# Swapping side chains on a minibinder for a VapC toxin

The binder covers a mostly helical surface where leucines, alanines and phenylalanines lie among charged and polar side chains. It belongs to a type II toxin-antitoxin system VapC family toxin from Pseudomonadota. All structures and effects on binding here are computed predictions, not measurements.

Target sequence: MRCLLDTHLLLRLLAAPERVPGSERERLQRGSVVFYSVASLREIALERSLGRLAFDPETVAGHAERGGFLRVGIEPRHVDQVARLPWQHRDPFDRLLVAQSIAEPLTLLTVDRQLGAYGSTVRVLAT

Starting binder, 77 residues in three helices: MKKKEEIKKVMEFLANEVKQEFKEVLKKNGFSSLLAEKFFKSYMEDLEKAVENGDIKAFVDAMKFALDVLDYSENGR

Modelled complex:
């Protein structure tokens, strides 16, 4: 499976992996090509500037890549895809992640049940 | 110099304290993921390299990140 992590799962895998279901952790270790998005790094940077997270986004990216995760950059075709998404919620980072899942394509892994409404490229994990 | 050696010993002590905290996190939640062990090892490698090199700035940066990970482990969602 070629999958894209949402920001929440990226941070859980790096810092609180026990909060990801064990079957999903095992699938990510042994049966998947796992990507993270620059959109998630931008979200982390924003949350850091607001004092909600302390993580340095460049350091997160470095450890993610040393752990075998691959980077997806933001490209104009991803931004164009955002404009085609139905208006289901307003989080711009989530919308961009969904857009990337459609455009690449990748399976977006998320714990946010609201994202499941975007379609078959989104896989909502059990909490 | 004697001060530089003492600073390195303090850095070694602090790095070992973080290593024990990572071991406790993995132990408390069981050994269920090679990925989790790989990430915690990656964090420790930055600390240990900074200690070996006597690189105080690299040590401070690596320690800050490791403490942020431990804080997220305890308080994250």
């Amino acid at each position: 499976m070629r999958c894209l992590l949402d920001t929440h799962l990226l941070l859980r895998l790096l810092a609180a992996p026990e909060r990801v279901p064990g079957s999903e952790r095992e699938r990510l270790q042994r049966g998947s090509v796992v990507f993270y998005s620059v959109a998630s790094l931008r979200e982390i940077a924003l949350e850091r500037s607001l004092g909600r997270l302390a993580f340095d986004p460049e350091t997160v990216a470095g450890h993610a890549e040393r752990g075998g995760f691959l980077r997806v950059g933001i490209e104009p075709r991803h931004v164009d895809q955002v404009a085609r998404l139905p208006w289901q919620h307003r989080d711009p980072f989530d919308r961009l992640l969904v857009a990337q899942s459609i455009a690449e394509p990748l399976t977006l892994l998320t714990v946010d049940r609201q994202l499941g409404a975007y379609g078959s490229t989104v896989r909502v994990l059990a909490t | 110099m004697k001060k530089k050696e003492e600073i390195k010993k303090v850095m070694e002590f602090l790095a070992n304290e973080v290593k024990q905290e990572f071991k406790e996190v993995l132990k408390k939640n069981g050994f269920s993921s090679l990925l989790a062990e790989k990430f915690f090892k990656s964090y420790m490698e930055d600390l240990e390299k900074a200690v070996e090199n006597g690189d105080i700035k690299a040590f401070v940066d690596a320690m800050k990140f490791a403490l942020d990970v431990l804080d997220y482990s305890e308080n994250g969602r």

Each step makes swaps in the reference, the best binder so far, and is compared with it.

## Around the target's H63

If L34->F + D46->Q + F65->W were built, would it bind better than the reference? Probably not; it is predicted to fall far short, with no reliable pose. The binder's F65 lies against the target's F55, T59, V60 and H63, where tryptophan may be too bulky, though the other swaps could contribute.

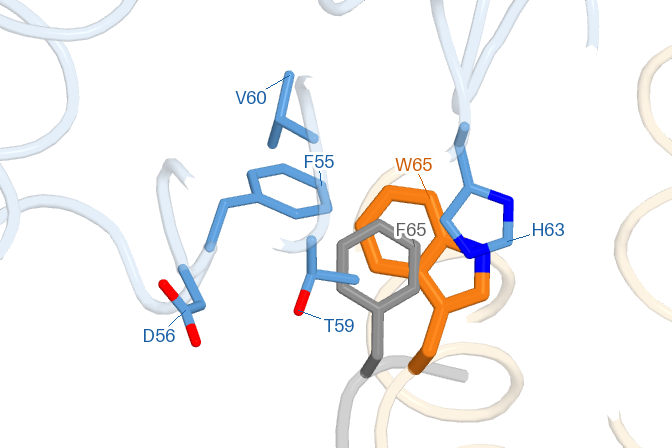
F65->W near the target's F55, T59, V60 and H63, with the old side chain gray, the new one orange and target residues blue. Each close-up shows one of several predicted models, with close polar atoms joined by dashes; the text counts only contacts that most of the models share.

What is the call on E45->D + F65->L: keep, cut or indifferent? Cut; predicted binding is far worse and the binder's placement uncertain. Aspartate shortens the side chain that forms a salt bridge with the target's R66, while leucine gives up a flat aromatic face.

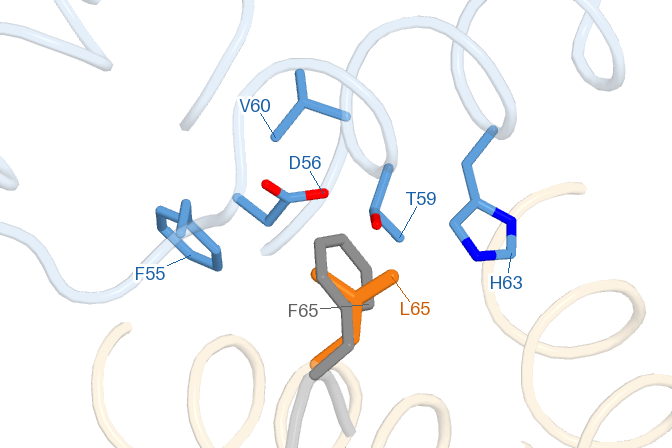
F65->L, overlaid on the reference pose, near the target's F55, V60 and H63.

Is N29->A + L34->I + D46->Q expected to raise affinity? No; little change is expected, so the reference stays. The binder's Q46 keeps a hydrogen bond to the target's H63 but loses the salt bridge to R66. Its A29 trades the target's E18 for P17 and R25, and its I34 only grazes Q29. Gains and losses may cancel.

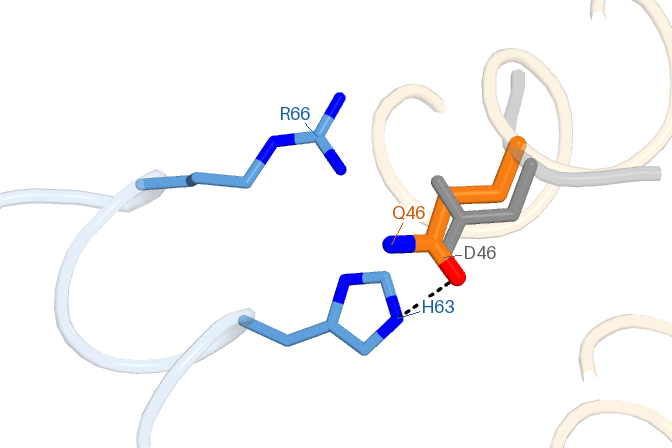
D46->Q beside the target's H63 and R66.

Is predicted binding diminished by F39->Y + S42->D + F65->Y? Yes, greatly, and no convincing pose emerges. The binder's F39 rests on the target's L13, L14, H63, G67 and F69. Both tyrosines bring hydroxyls into largely nonpolar surroundings, which may be costly.

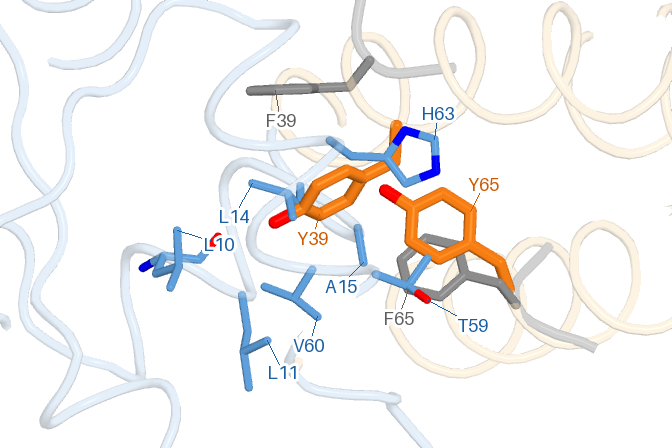
F39->Y and F65->Y, overlaid on the reference pose, near the target's L14, V60 and H63.

## Helix 2 and its surroundings

Would F40->Y + Y43->L + G76->L, once built, outbind the reference? Probably not; it is predicted to be much weaker, with no settled pose. The binder's Y43 hydrogen-bonds to the backbone of the target's L14, which a leucine side chain cannot do. Replacing glycine may also strain the tail where it meets the target's R19.

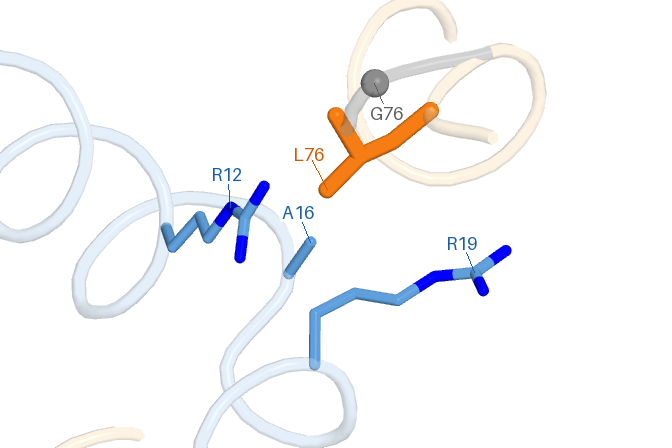
G76->L near the target's R12, A16 and R19.

Keep, cut or shrug at Y43->N + F65->M? Cut; modelled binding drops sharply and the docking is uncertain. Two rings that lean on the target's H63 go at once. Asparagine can hydrogen-bond, but probably lacks tyrosine's reach.

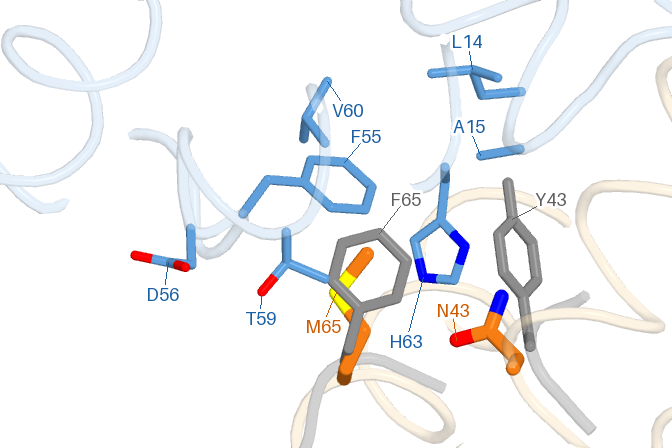
F65->M and Y43->N near the target's L14, F55 and H63.

Should we expect higher affinity from L35->Y + Y43->E? No; a large decrease is expected, with no dependable pose. Glutamate puts a charge where a ring met the target's L14 and H63. The effect of the new tyrosine, replacing a leucine against the target's Q29 and F69, cannot be separated from this.

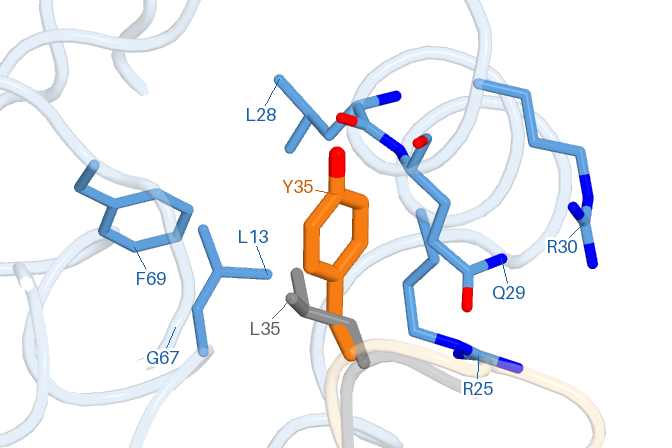
L35->Y, overlaid on the reference pose, near the target's L13, Q29 and F69.

Does S42->D + E74->K diminish predicted binding? Yes, plainly. The binder's S42 hydrogen-bonds to the target's H63 and R66, whereas aspartate merely rests against R66, despite their opposite charges. The binder's D46 also loses its bond to H63. Position 74 hardly reaches the target either way, so the disrupted polar network is the likelier cause.

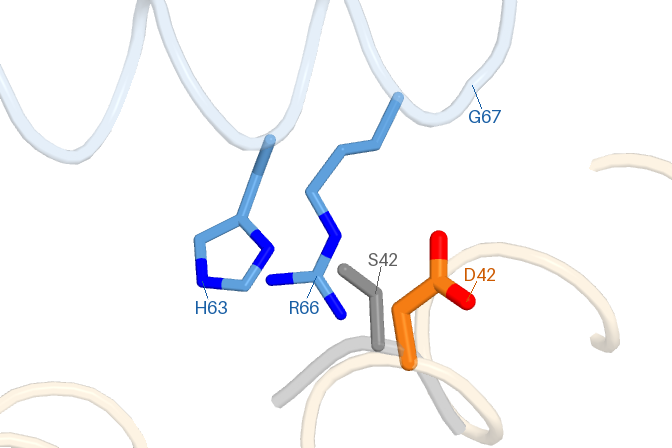
S42->D beside the target's H63, R66 and G67.

## Helix 3 and the loop before helix 2

Assuming F65->E + Y72->R were built, would it beat the reference? Probably not; predicted binding is far poorer and no clear pose appears. The binder's Y72 covers the target's L11, A15, A16, L53 and F55. Both swaps push charges onto greasy surface, probably with too little to repay the loss of water around them.

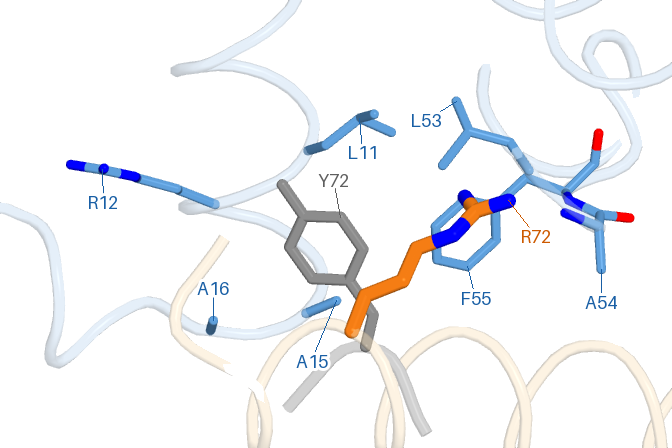
Y72->R, overlaid on the reference pose, near the target's L11, A15, L53 and F55.

What is the verdict on D46->K + D68->W? Cut; computed binding worsens greatly, leaving no trustworthy pose. Lysine replaces attraction to the target's R66 with likely repulsion, and tryptophan may crowd the target's A54 and F55.

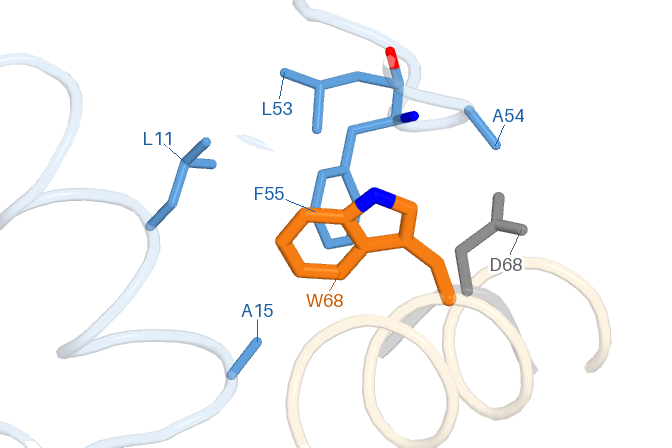
D68->W, overlaid on the reference pose, near the target's L53, A54 and F55.

Is S33->L + D68->A expected to increase affinity? Yes, a clear increase is expected, and this becomes the reference. The binder's L33 gives up serine's hydrogen bond to the target's Q29 but lies across P17, E18 and R25. Its A68 still touches the target's A54 and F55, now without a charge. The binder's K64 also no longer sits near the like-charged target R48. Either swap could supply the gain.

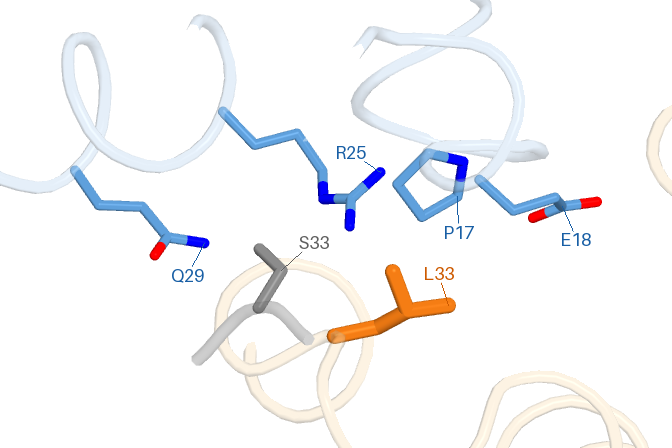
S33->L beside the target's P17, E18, R25 and Q29.

## The patch near the target's L13 and the interface edges

Is modelled binding weakened by F39->W + G76->K + R77->A? Yes, severely. The binder's W39 keeps phenylalanine's contacts, adding the target's A64 and a hydrogen bond to the L13 backbone. The tail, however, loses its backbone hydrogen bonds with the target's R12 and R19. That may explain the drop, though the larger ring could also fit poorly.

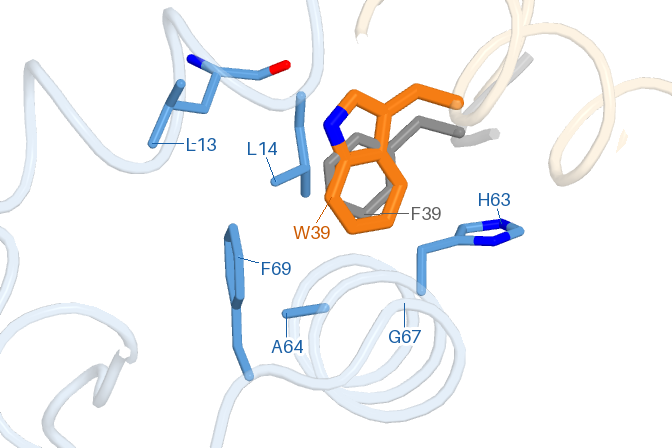
F39->W among the target's L13, L14, A64, G67 and F69.

If built, would V25->Q + L35->F + D61->R outdo the reference? Most likely yes; predicted binding is clearly better, and it becomes the new reference. The binder's L35 rested only on the target's Q29, while F35 also reaches L13, P17, R25, L28 and F69. The binder's Q25 makes no lasting contact and its R61 just brushes the target's T59. The ring filling a nonpolar hollow is thus the likeliest cause, though it is not tested alone.

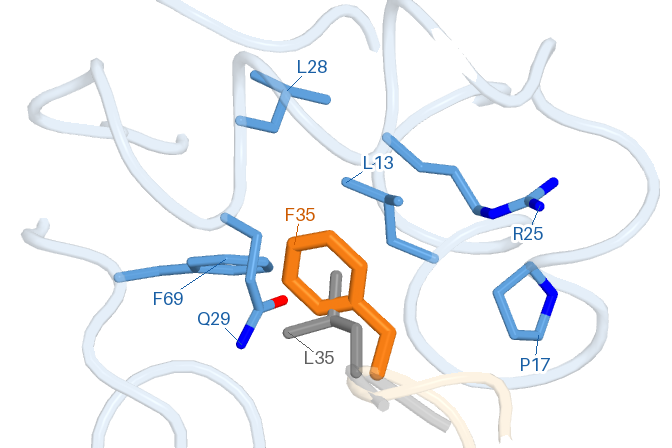
L35->F among the target's L13, P17, R25, L28, Q29 and F69.

Is N29->G + Y43->M one to keep, cut or shrug at? Cut; predicted binding falls steeply. The binder's M43 still meets the target's H63 but loses the bond to the L14 backbone, and G29 scarcely touches the target's E18. The binder's F35 also slips off the target's L13 and P17, suggesting that helix 2 is less well seated.

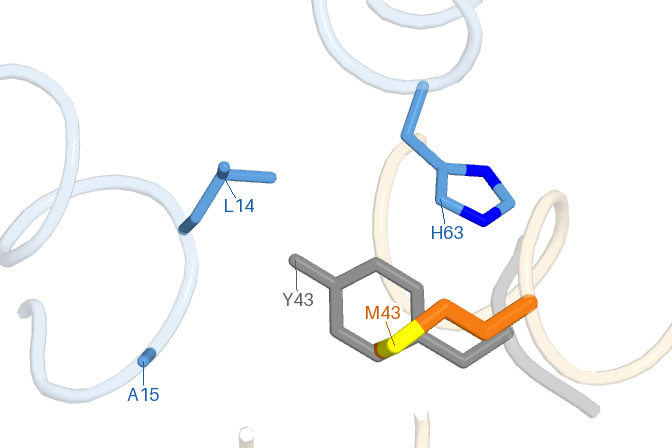
Y43->M near the target's L14, A15 and H63.

Is affinity expected to rise with L34->W + K38->M? No; it is expected to stay about level, and the reference stands. The binder's W34 touches only the target's Q29, as leucine did. Its M38 stays against the target's G67 but loses lysine's hydrogen bond to that backbone, apparently at little cost.

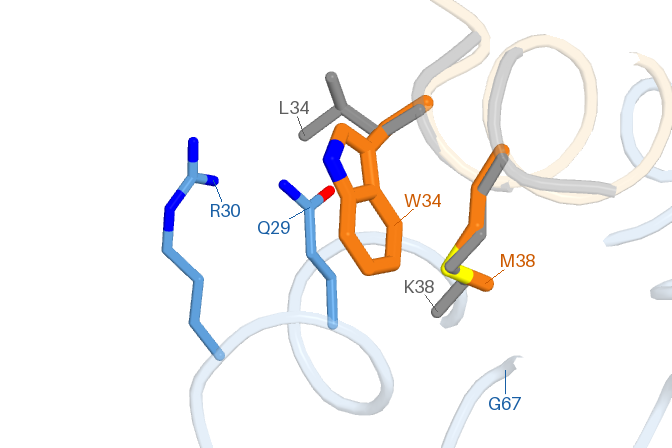
K38->M and L34->W near the target's Q29, R30 and G67.

Does predicted binding suffer with F39->L + R61->G + R77->W? Yes, heavily. The binder's W77 gains contacts with the target's T7, H8, L11, E47 and L53. But its L39 retains only the target's L14, losing L13, G67 and F69, and glycine may loosen helix 3. New contacts at the tail seem unable to offset damage at the center.

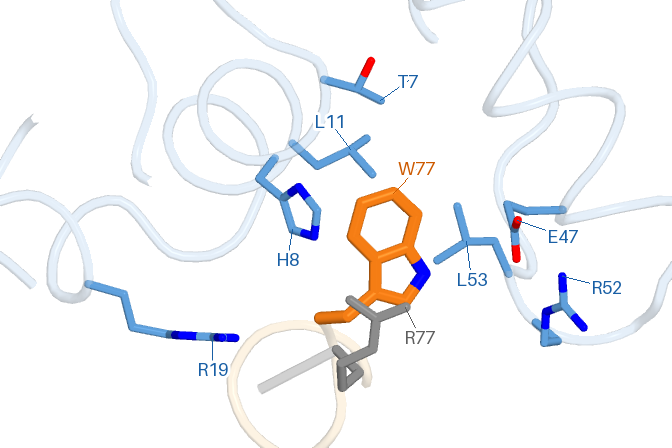
R77->W near the target's T7, H8, L11, E47 and L53.

## What this surface wants

The best design carries S33->L + D68->A and V25->Q + L35->F + D61->R. It is predicted to bind better than the start, with a confidently modelled interface.

Final sequence: MKKKEEIKKVMEFLANEVKQEFKEQLKKNGFSLLFAEKFFKSYMEDLEKAVENGDIKAFVRAMKFALAVLDYSENGR

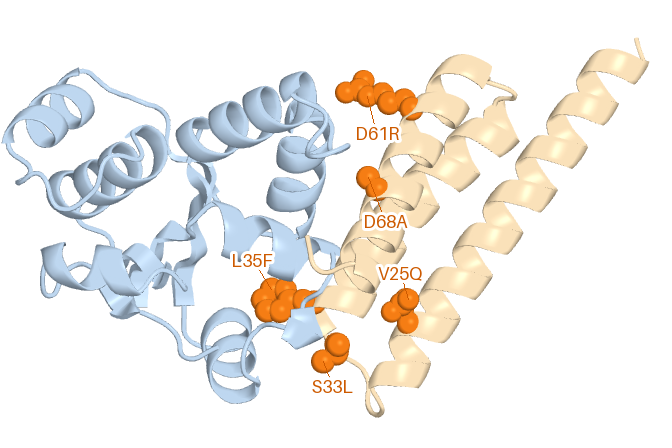
The final complex, with the target pale blue, the binder pale orange and the changed side chains as orange spheres.

The predictions favor an aromatic core on the binder: F39 on the target's L13, L14 and F69, F65 on its F55 and V60, Y72 over its L11 and A15, and Y43 bonded to its L14 backbone. Every variant replacing one of these fares far worse, although always with other swaps present.

Around that core, they favor nonpolar binder side chains: leucine at 33, phenylalanine at 35 and a small alanine at 68. The target's H63 and R66 suit serine at binder position 42 and acids at 45 and 46, with glutamine apparently tolerated at 46. Binder positions 34 and 38 look more forgiving.

The predictions argue against charges on the greasy patches, a positive residue facing the target's R66, resizing the core rings, and giving up the tail's backbone hydrogen bond with the target's R19.